Interviewer: The target is a SWIB domain-containing protein from Verrucomicrobiota, with this sequence: MGEESSQTKTKRQPSAAFSKPVQPDEKLAAIIGHEPLPRTEITRKLWEYIRSHNLQDPAQKTFIKADDKLKEVFDGRDRVNMFEMTKLVFNHVSK

The starting binder is a nanobody: QVQLQESGGGLVQAGGSLRLSCAASGNIVSIYIMGWYRQAPGKEREFVAAIFSDGSTEYADSVKGRFTISRDNAKNTVYLQMNSLKPEDTAVYYCASPELLYWGQGTQVTVSS

Folding the sequences together gives this model.
Amino acid sequence: MGEESSQTKTKRQPSAAFSKPVQPDEKLAAIIGHEPLPRTEITRKLWEYIRSHNLQDPAQKTFIKADDKLKEVFDGRDRVNMFEMTKLVFNHVSK
Amino acid sequence: QVQLQESGGGLVQAGGSLRLSCAASGNIVSIYIMGWYRQAPGKEREFVAAIFSDGSTEYADSVKGRFTISRDNAKNTVYLQMNSLKPEDTAVYYCASPELLYWGQGTQVTVSS
């Protein structure tokens, strides 16, 4: 019998992982530029883009309505929940 | 560099109330969006509530009128007041911010009939 406590995920210190620059791919770079950036900066730039282009659904502000550029990052989806959006976005970076 | 930690879960009878807390290890005042979501065993994680920096809030239809999200910037804490709890509210509740990419370990809420 394996030890269940030893198989639980180790709590990771997110600040170290989020300060390391990552490289946006071409789809994400169309929105935030090609400069390698920490994940927190990518998220900040993405939200500036979303707000400046009025991409939140006015009927339900927790949803983002993708424009053509964001649709590429959202794997073709027109509308995503903002709490799921970050998972989709970070499929478009590399170290 | 914000870390999030949920608390306040537990076992409660249907119709009862619980207040969840999400303590941040950093300043949340500049964070535009804080929220709660939950995951029941064998189900996908679902959105529960969000609070924006301007004080506006949004809720999932399943909790609207029963749950209230709030934030206390002086305490770096977001709250979820859960009233009129039902067995279908049983889940692990997670605090998150889509801007910070951080979430907590979750807190278990169990509602018995």

How does it sit?

Designer: Every structure and binding outcome here comes from a model, with nothing measured in an assay. Numbering is sequential along each chain, with no antibody scheme.

The binder's I33 in CDR1 and P98 in CDR3 rest against target W47 and M82, and P98 also meets F83. CDR2 lies along the target's Q60, K61 and T62 loop. Binder E99 forms a salt bridge with target R51, while binder L101 reaches target F18, R39, T86 and F90. This design is our first reference, the best so far, on which each round builds.

Interviewer: What happens with G35F?

Designer: Binder G35, in CDR1, only grazes target F83. Predicted binding is unchanged, so the reference stays. The new ring lies against target M82 and F83, but binder F52 loses M82 and binder P98 loses F83, suggesting that it merely takes over its neighbors' contacts.

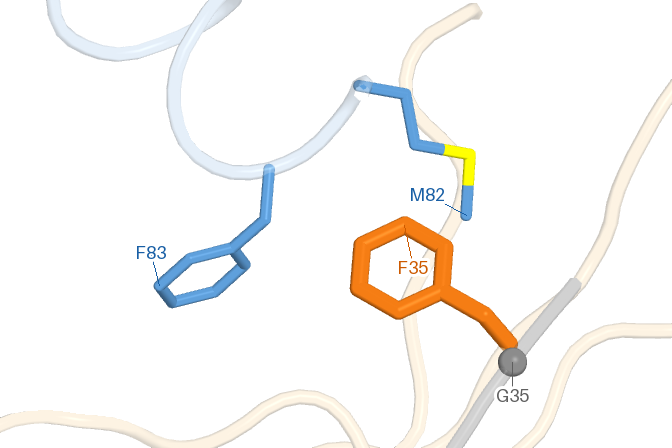
G35F beside target M82 and F83, with the old side chain gray, the new one orange and target residues blue. Dashes in these pictures mark polar contacts in a single prediction; only those that persist from model to model count as bonds in the text.

Interviewer: And E58P+A96I+L100S?

Designer: Binder E58 hydrogen-bonds to target K61 and T62, A96 touches target F83, and L100 brushes target F18. The variant scores level with the reference and is set aside. The pose shifts: P58 loses the hydrogen bonds, I96 keeps target F83, and S100 skims target T86. New packing by binder I33 and F52 may offset the losses.

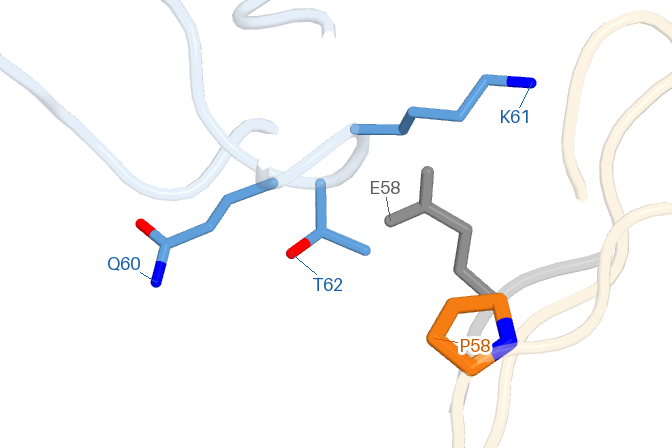
E58P with target Q60, K61 and T62.

Interviewer: What about Y102W?

Designer: Binder Y102, in CDR3, leans on target P14 and F18. The substitution is computed to be neutral and is not kept. Tryptophan finds no lasting contact, so the tyrosine's packing probably contributes little.

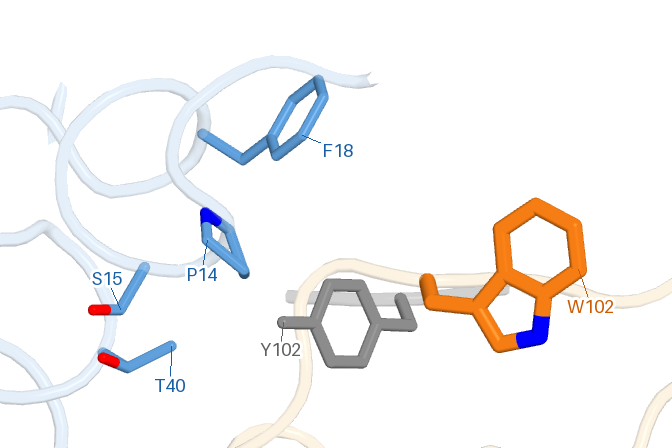
Y102W with target P14, S15, F18 and T40.

Interviewer: How does A50Y fare?

Designer: Binder A50, in CDR2, is just within reach of target T62 and F83. Predicted binding is reduced. The variant has no reliable pose, so crowding by the much larger tyrosine is only a guess.

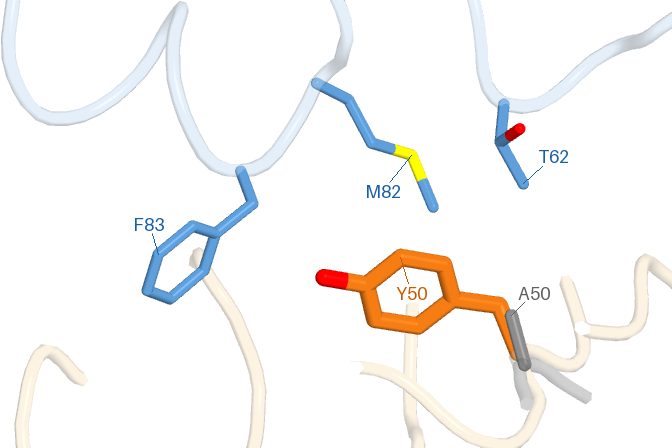
A50Y near target T62, M82 and F83.

Interviewer: What does F52L+E99L do?

Designer: Binder F52 rests on target K61 and M82, while E99 touches target W47 and pairs with R51. The modelled interface deteriorates, and the binder's placement becomes uncertain. Losing either the aromatic ring or the salt bridge could be responsible.

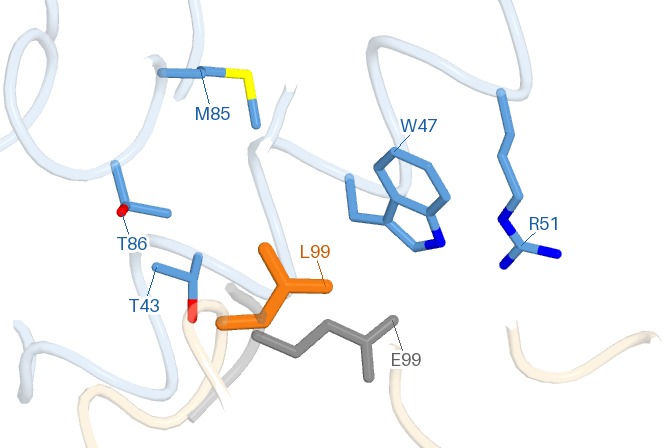
E99L with target T43, W47, R51, M85 and T86.

Interviewer: And I33P+E58D+L100P?

Designer: Binder I33 sits on target W47 and M82, E58 bonds to the target loop, and L100 brushes target F18. Predicted binding is improved, and this becomes the reference.

In a shifted pose, P33 keeps the same partners, D58 retains a hydrogen bond to the target's K61 backbone, and P100 has no stable contact. Binder Y32 gains target T40 and T43, while binder D54 and S56 lose their bonds to K61. Prolines restrict the backbone and may hold the loops in a suitable shape, but no single substitution can take the credit.

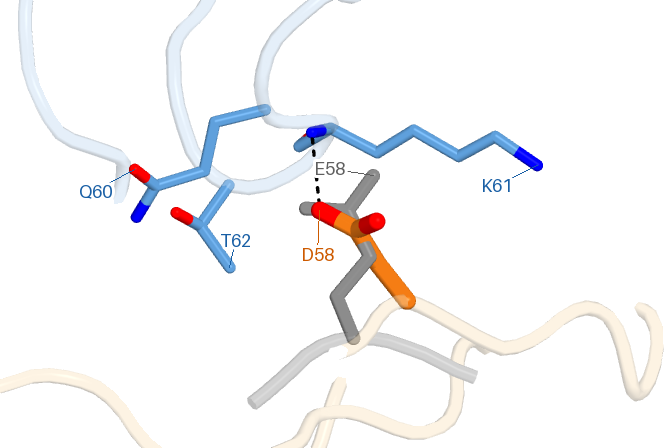
E58D beside target Q60, K61 and T62.

Interviewer: What comes of L101N?

Designer: In the new pose, binder L101 lies against target F83. The variant scores above the reference and replaces it. Asparagine only grazes F83, and binder Y32 loses target T40, so the contacts don't explain the gain. A polar side chain may simply suit a more exposed position.

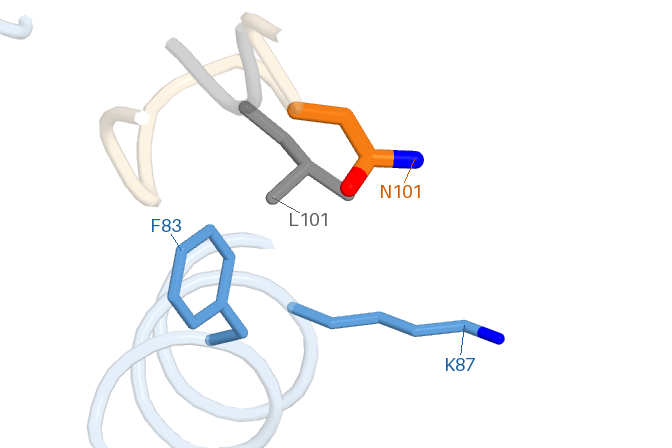
L101N with target F83 and K87.

Interviewer: How about I31V+P33S?

Designer: In CDR1, I31 lightly touches target T40 and R44, and P33 covers target W47 and M82. The pair is predicted to diminish binding greatly. The pose moves, V31 has no settled partner, and S33 scarcely reaches M82. Despite new contacts elsewhere, CDR2 loses its hold on target W47 and R51. Polar, flexible serine may be a poor substitute on this hydrophobic patch, though valine could contribute too.

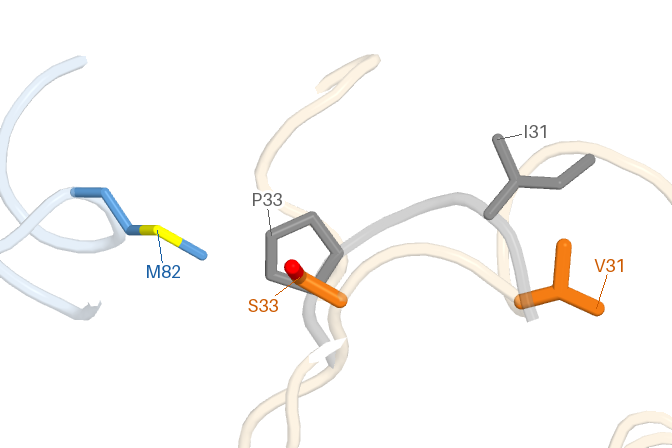
P33S and I31V with target M82, the earlier binder laid onto the new pose.

Interviewer: What about F52L+D58A+E99D?

Designer: Binder F52 now spans target W47, K61 and T62, D58 bonds to the K61 backbone, and E99 touches target T86. The variant scores far below the reference. No dependable pose emerges, plausibly because the ring and the carboxylate holding the target loop disappear together.

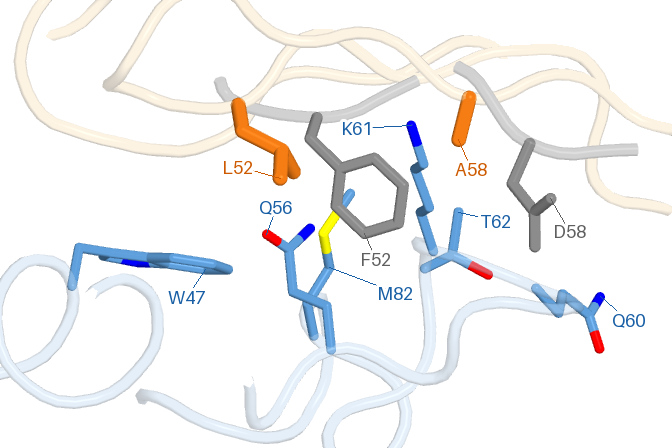
F52L and D58A with target residues including W47, K61 and T62.

Interviewer: And P98L?

Designer: Binder P98 nestles against target M82 and F83. The substitution is computed to be strongly unfavorable. The binder cannot be placed with confidence, which suggests that CDR3 depends on proline's compact shape or constrained backbone, beyond hydrophobicity alone.

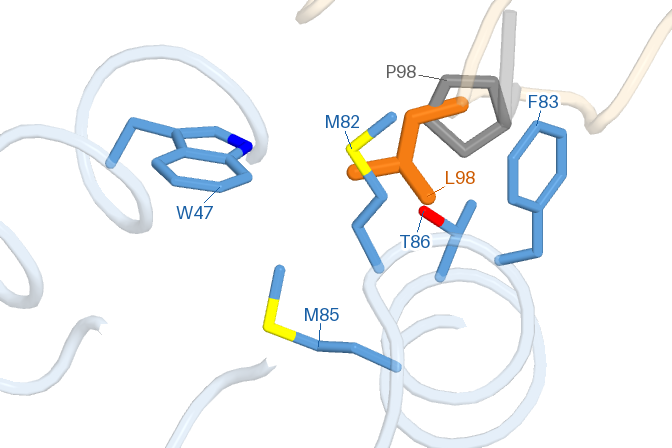
P98L laid onto the earlier pose, with target W47, M82, F83, M85 and T86.

Interviewer: What happens with P98F+E99D?

Designer: Binder P98 meets target M82 and F83, and E99 meets target T86. Predicted binding is sharply reduced. F98 touches target T43 and M82 and its backbone hydrogen-bonds to T86, but it gives up F83. D99 stays on T86, and binder Y32 regains target T40. These contacts may fail to make up for proline's fit.

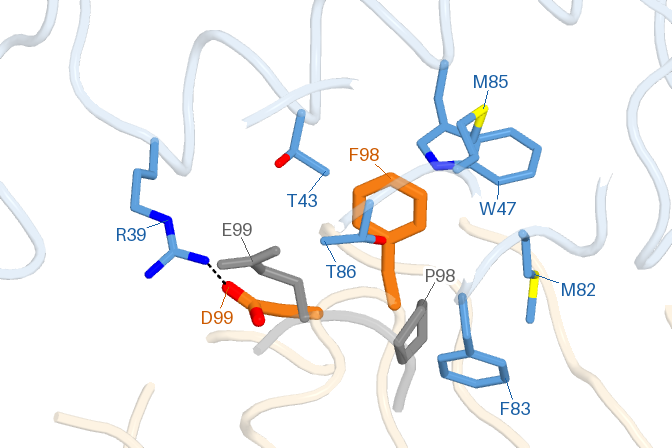
P98F and E99D with target residues including T43, M82, F83 and T86.

Interviewer: How does P33I+S53Q+T57Y do?

Designer: Binder P33 lies on target W47 and M82, S53 hydrogen-bonds to target R51, and T57 skims target K61. The modelled interface deteriorates badly, leaving no trustworthy pose. Isoleucine occupies position 33 in the starting design, so either it suits this pose less or the bulkier CDR2 residues interfere.

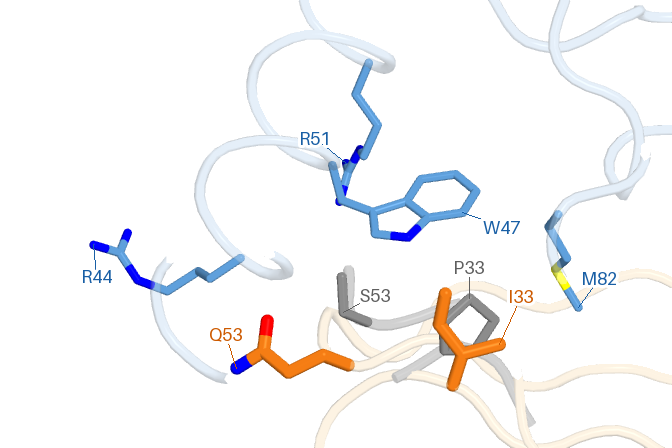
P33I and S53Q with target R44, W47, R51 and M82.

Interviewer: And I31V+D58G?

Designer: Binder I31 brushes target T40 and R44, and D58 holds the target's K61 backbone. This scores far below the reference. V31 still grazes R44, while G58 makes no persistent contact. The lost hydrogen bond and glycine's flexibility are plausible causes, but valine's share is unresolved.

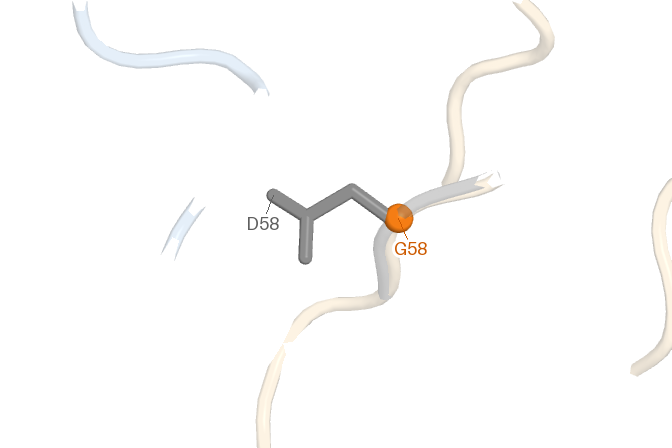
D58G, with the earlier binder laid onto the new pose and no target residue drawn.

Interviewer: What does F52L+P98W give?

Designer: Binder F52 contacts target W47, K61 and T62, and P98 contacts target M82 and F83. Predicted binding is greatly reduced, with no clear placement. Tryptophan may overfill the proline's space, while leucine may cover too little of the phenylalanine's.

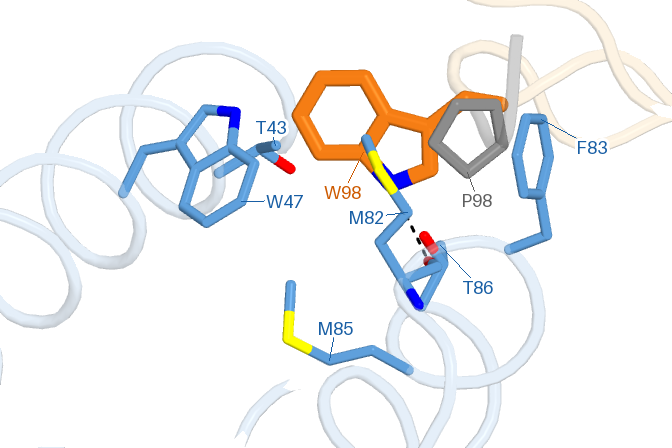
P98W among target residues including W47, M82, F83 and T86.

Interviewer: What about P33Y?

Designer: Binder P33 sits against target W47 and M82. Tyrosine is predicted to diminish binding severely. There is no reliable pose to inspect, but this lone substitution suggests that the site lacks room for a large ring or needs proline's backbone shape.

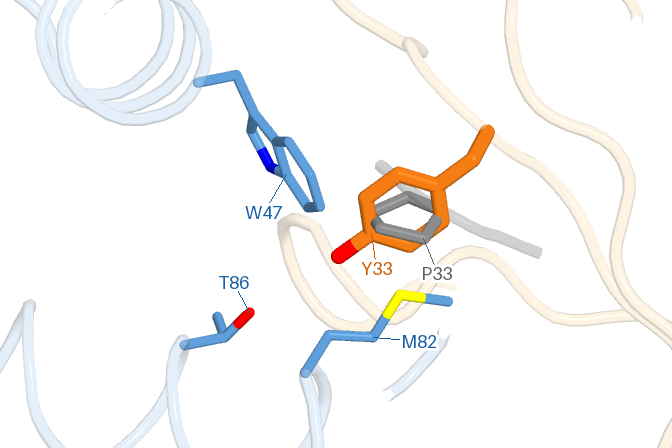
P33Y with target W47, M82 and T86.

Interviewer: And A50P+S53A+D58E?

Designer: All are in CDR2: A50 grazes target T62, S53 bonds to target R51, and D58 to the target's K61 backbone. The combination is computed to be highly unfavorable, and its pose is unresolved. Proline may distort the strand, alanine removes a hydroxyl, and glutamate may be too long for this pose. Their effects cannot be separated.

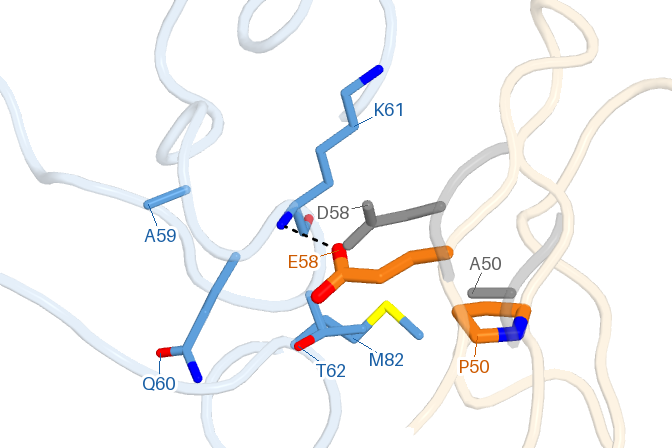
D58E and A50P with target A59, Q60, K61, T62 and M82.

Interviewer: How does E99D fare alone?

Designer: Binder E99 rests on target T86. Predicted binding is unchanged, and the reference stands. Aspartate keeps T86 and adds a salt bridge to target R39 and a hydrogen bond to target T43, gains perhaps cancelled by the cost of shedding water. This suggests that its companion substitutions drive the losses in the earlier rounds containing E99D.

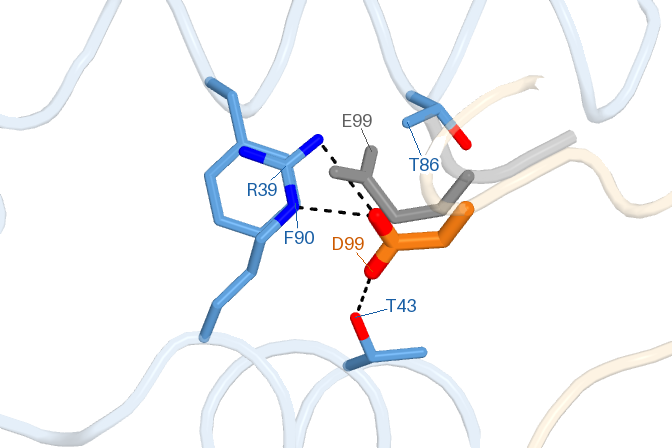
E99D with target R39, T43, T86 and F90.

Interviewer: What about E99F+Y102V?

Designer: Binder E99 touches target T86, while Y102 has no stable partner in this pose. The pair is predicted to boost binding greatly and becomes the reference. F99 lies against target R39, T40, T43 and F90, and binder Y32 gains a hydrogen bond to the T40 backbone. V102 makes no lasting contact. A ring suits F90 and the nonpolar parts of arginine and threonine, making F99 the likelier cause, though it is not isolated.

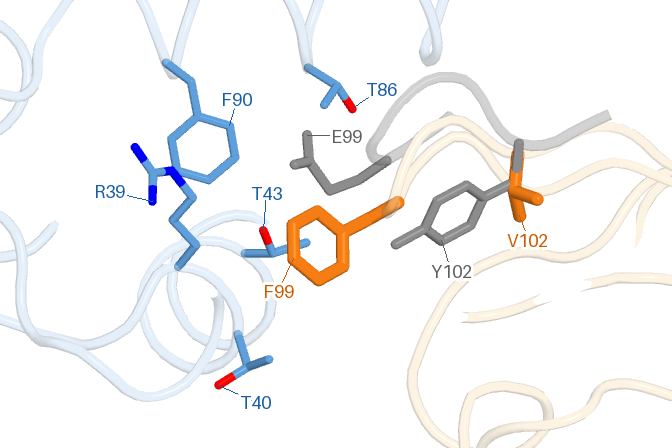
E99F and Y102V with target R39, T40, T43, T86 and F90.

Interviewer: And F52Y+P98T+N101Y?

Designer: Binder F52 spans target W47, K61 and T62. P98 meets target M82 and F83, with a backbone hydrogen bond to T86, and N101 skims target F83 and K87. The modelled interface deteriorates steeply, with no convincing pose. Losing the proline would fit the other results at 98, but either tyrosine could also interfere.

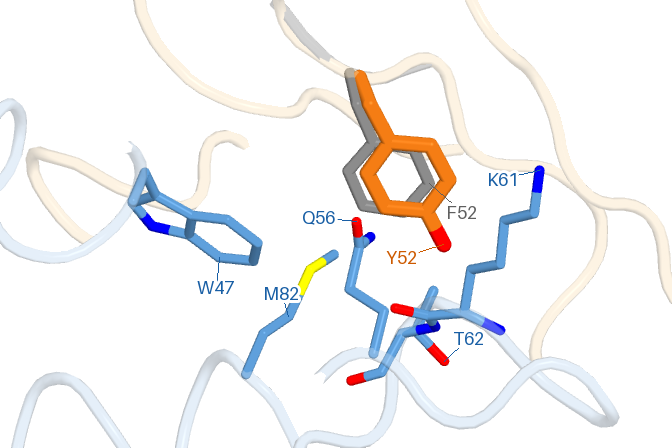
F52Y laid onto the earlier pose, with target W47, Q56, K61, T62 and M82.

Interviewer: Which design comes out best overall?

Designer: The one carrying I33P+E58D+E99F+L100P+L101N+Y102V, which scores far above the start and has a confidently predicted interface. Its sequence is: QVQLQESGGGLVQAGGSLRLSCAASGNIVSIYPMGWYRQAPGKEREFVAAIFSDGSTDYADSVKGRFTISRDNAKNTVYLQMNSLKPEDTAVYYCASPFPNVWGQGTQVTVSS

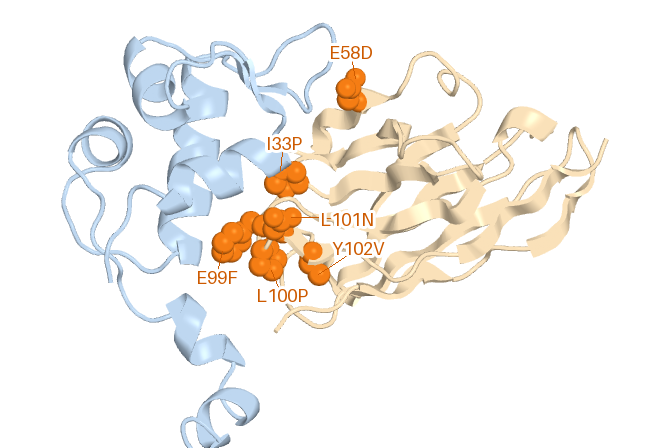
The whole final complex, with the target pale blue, the binder pale orange and side chains that differ from the start as orange spheres.

Interviewer: What does this target want from a binder?

Designer: The predictions favor compact, rigid residues over target W47, M82 and F83, namely prolines at binder 33 and 98. They favor a phenylalanine at 52 bridging target W47 and the K61 loop, and an aspartate at 58 bonding to that loop's backbone. At binder 99 they favor an aromatic ring against target R39, T40, T43 and F90, and at 101 asparagine over leucine. The evidence for F52, D58 and F99 comes from combined substitutions, so it is less certain, as is that for P100, which ends up against target F18.

They argue against replacing P33 or P98, particularly with something bulky, against tyrosine at binder 50, and against combinations that trim F52 or D58. Extra contacts alone are not enough: neither a ring at binder 35 nor a new salt bridge from 99 improves predicted binding.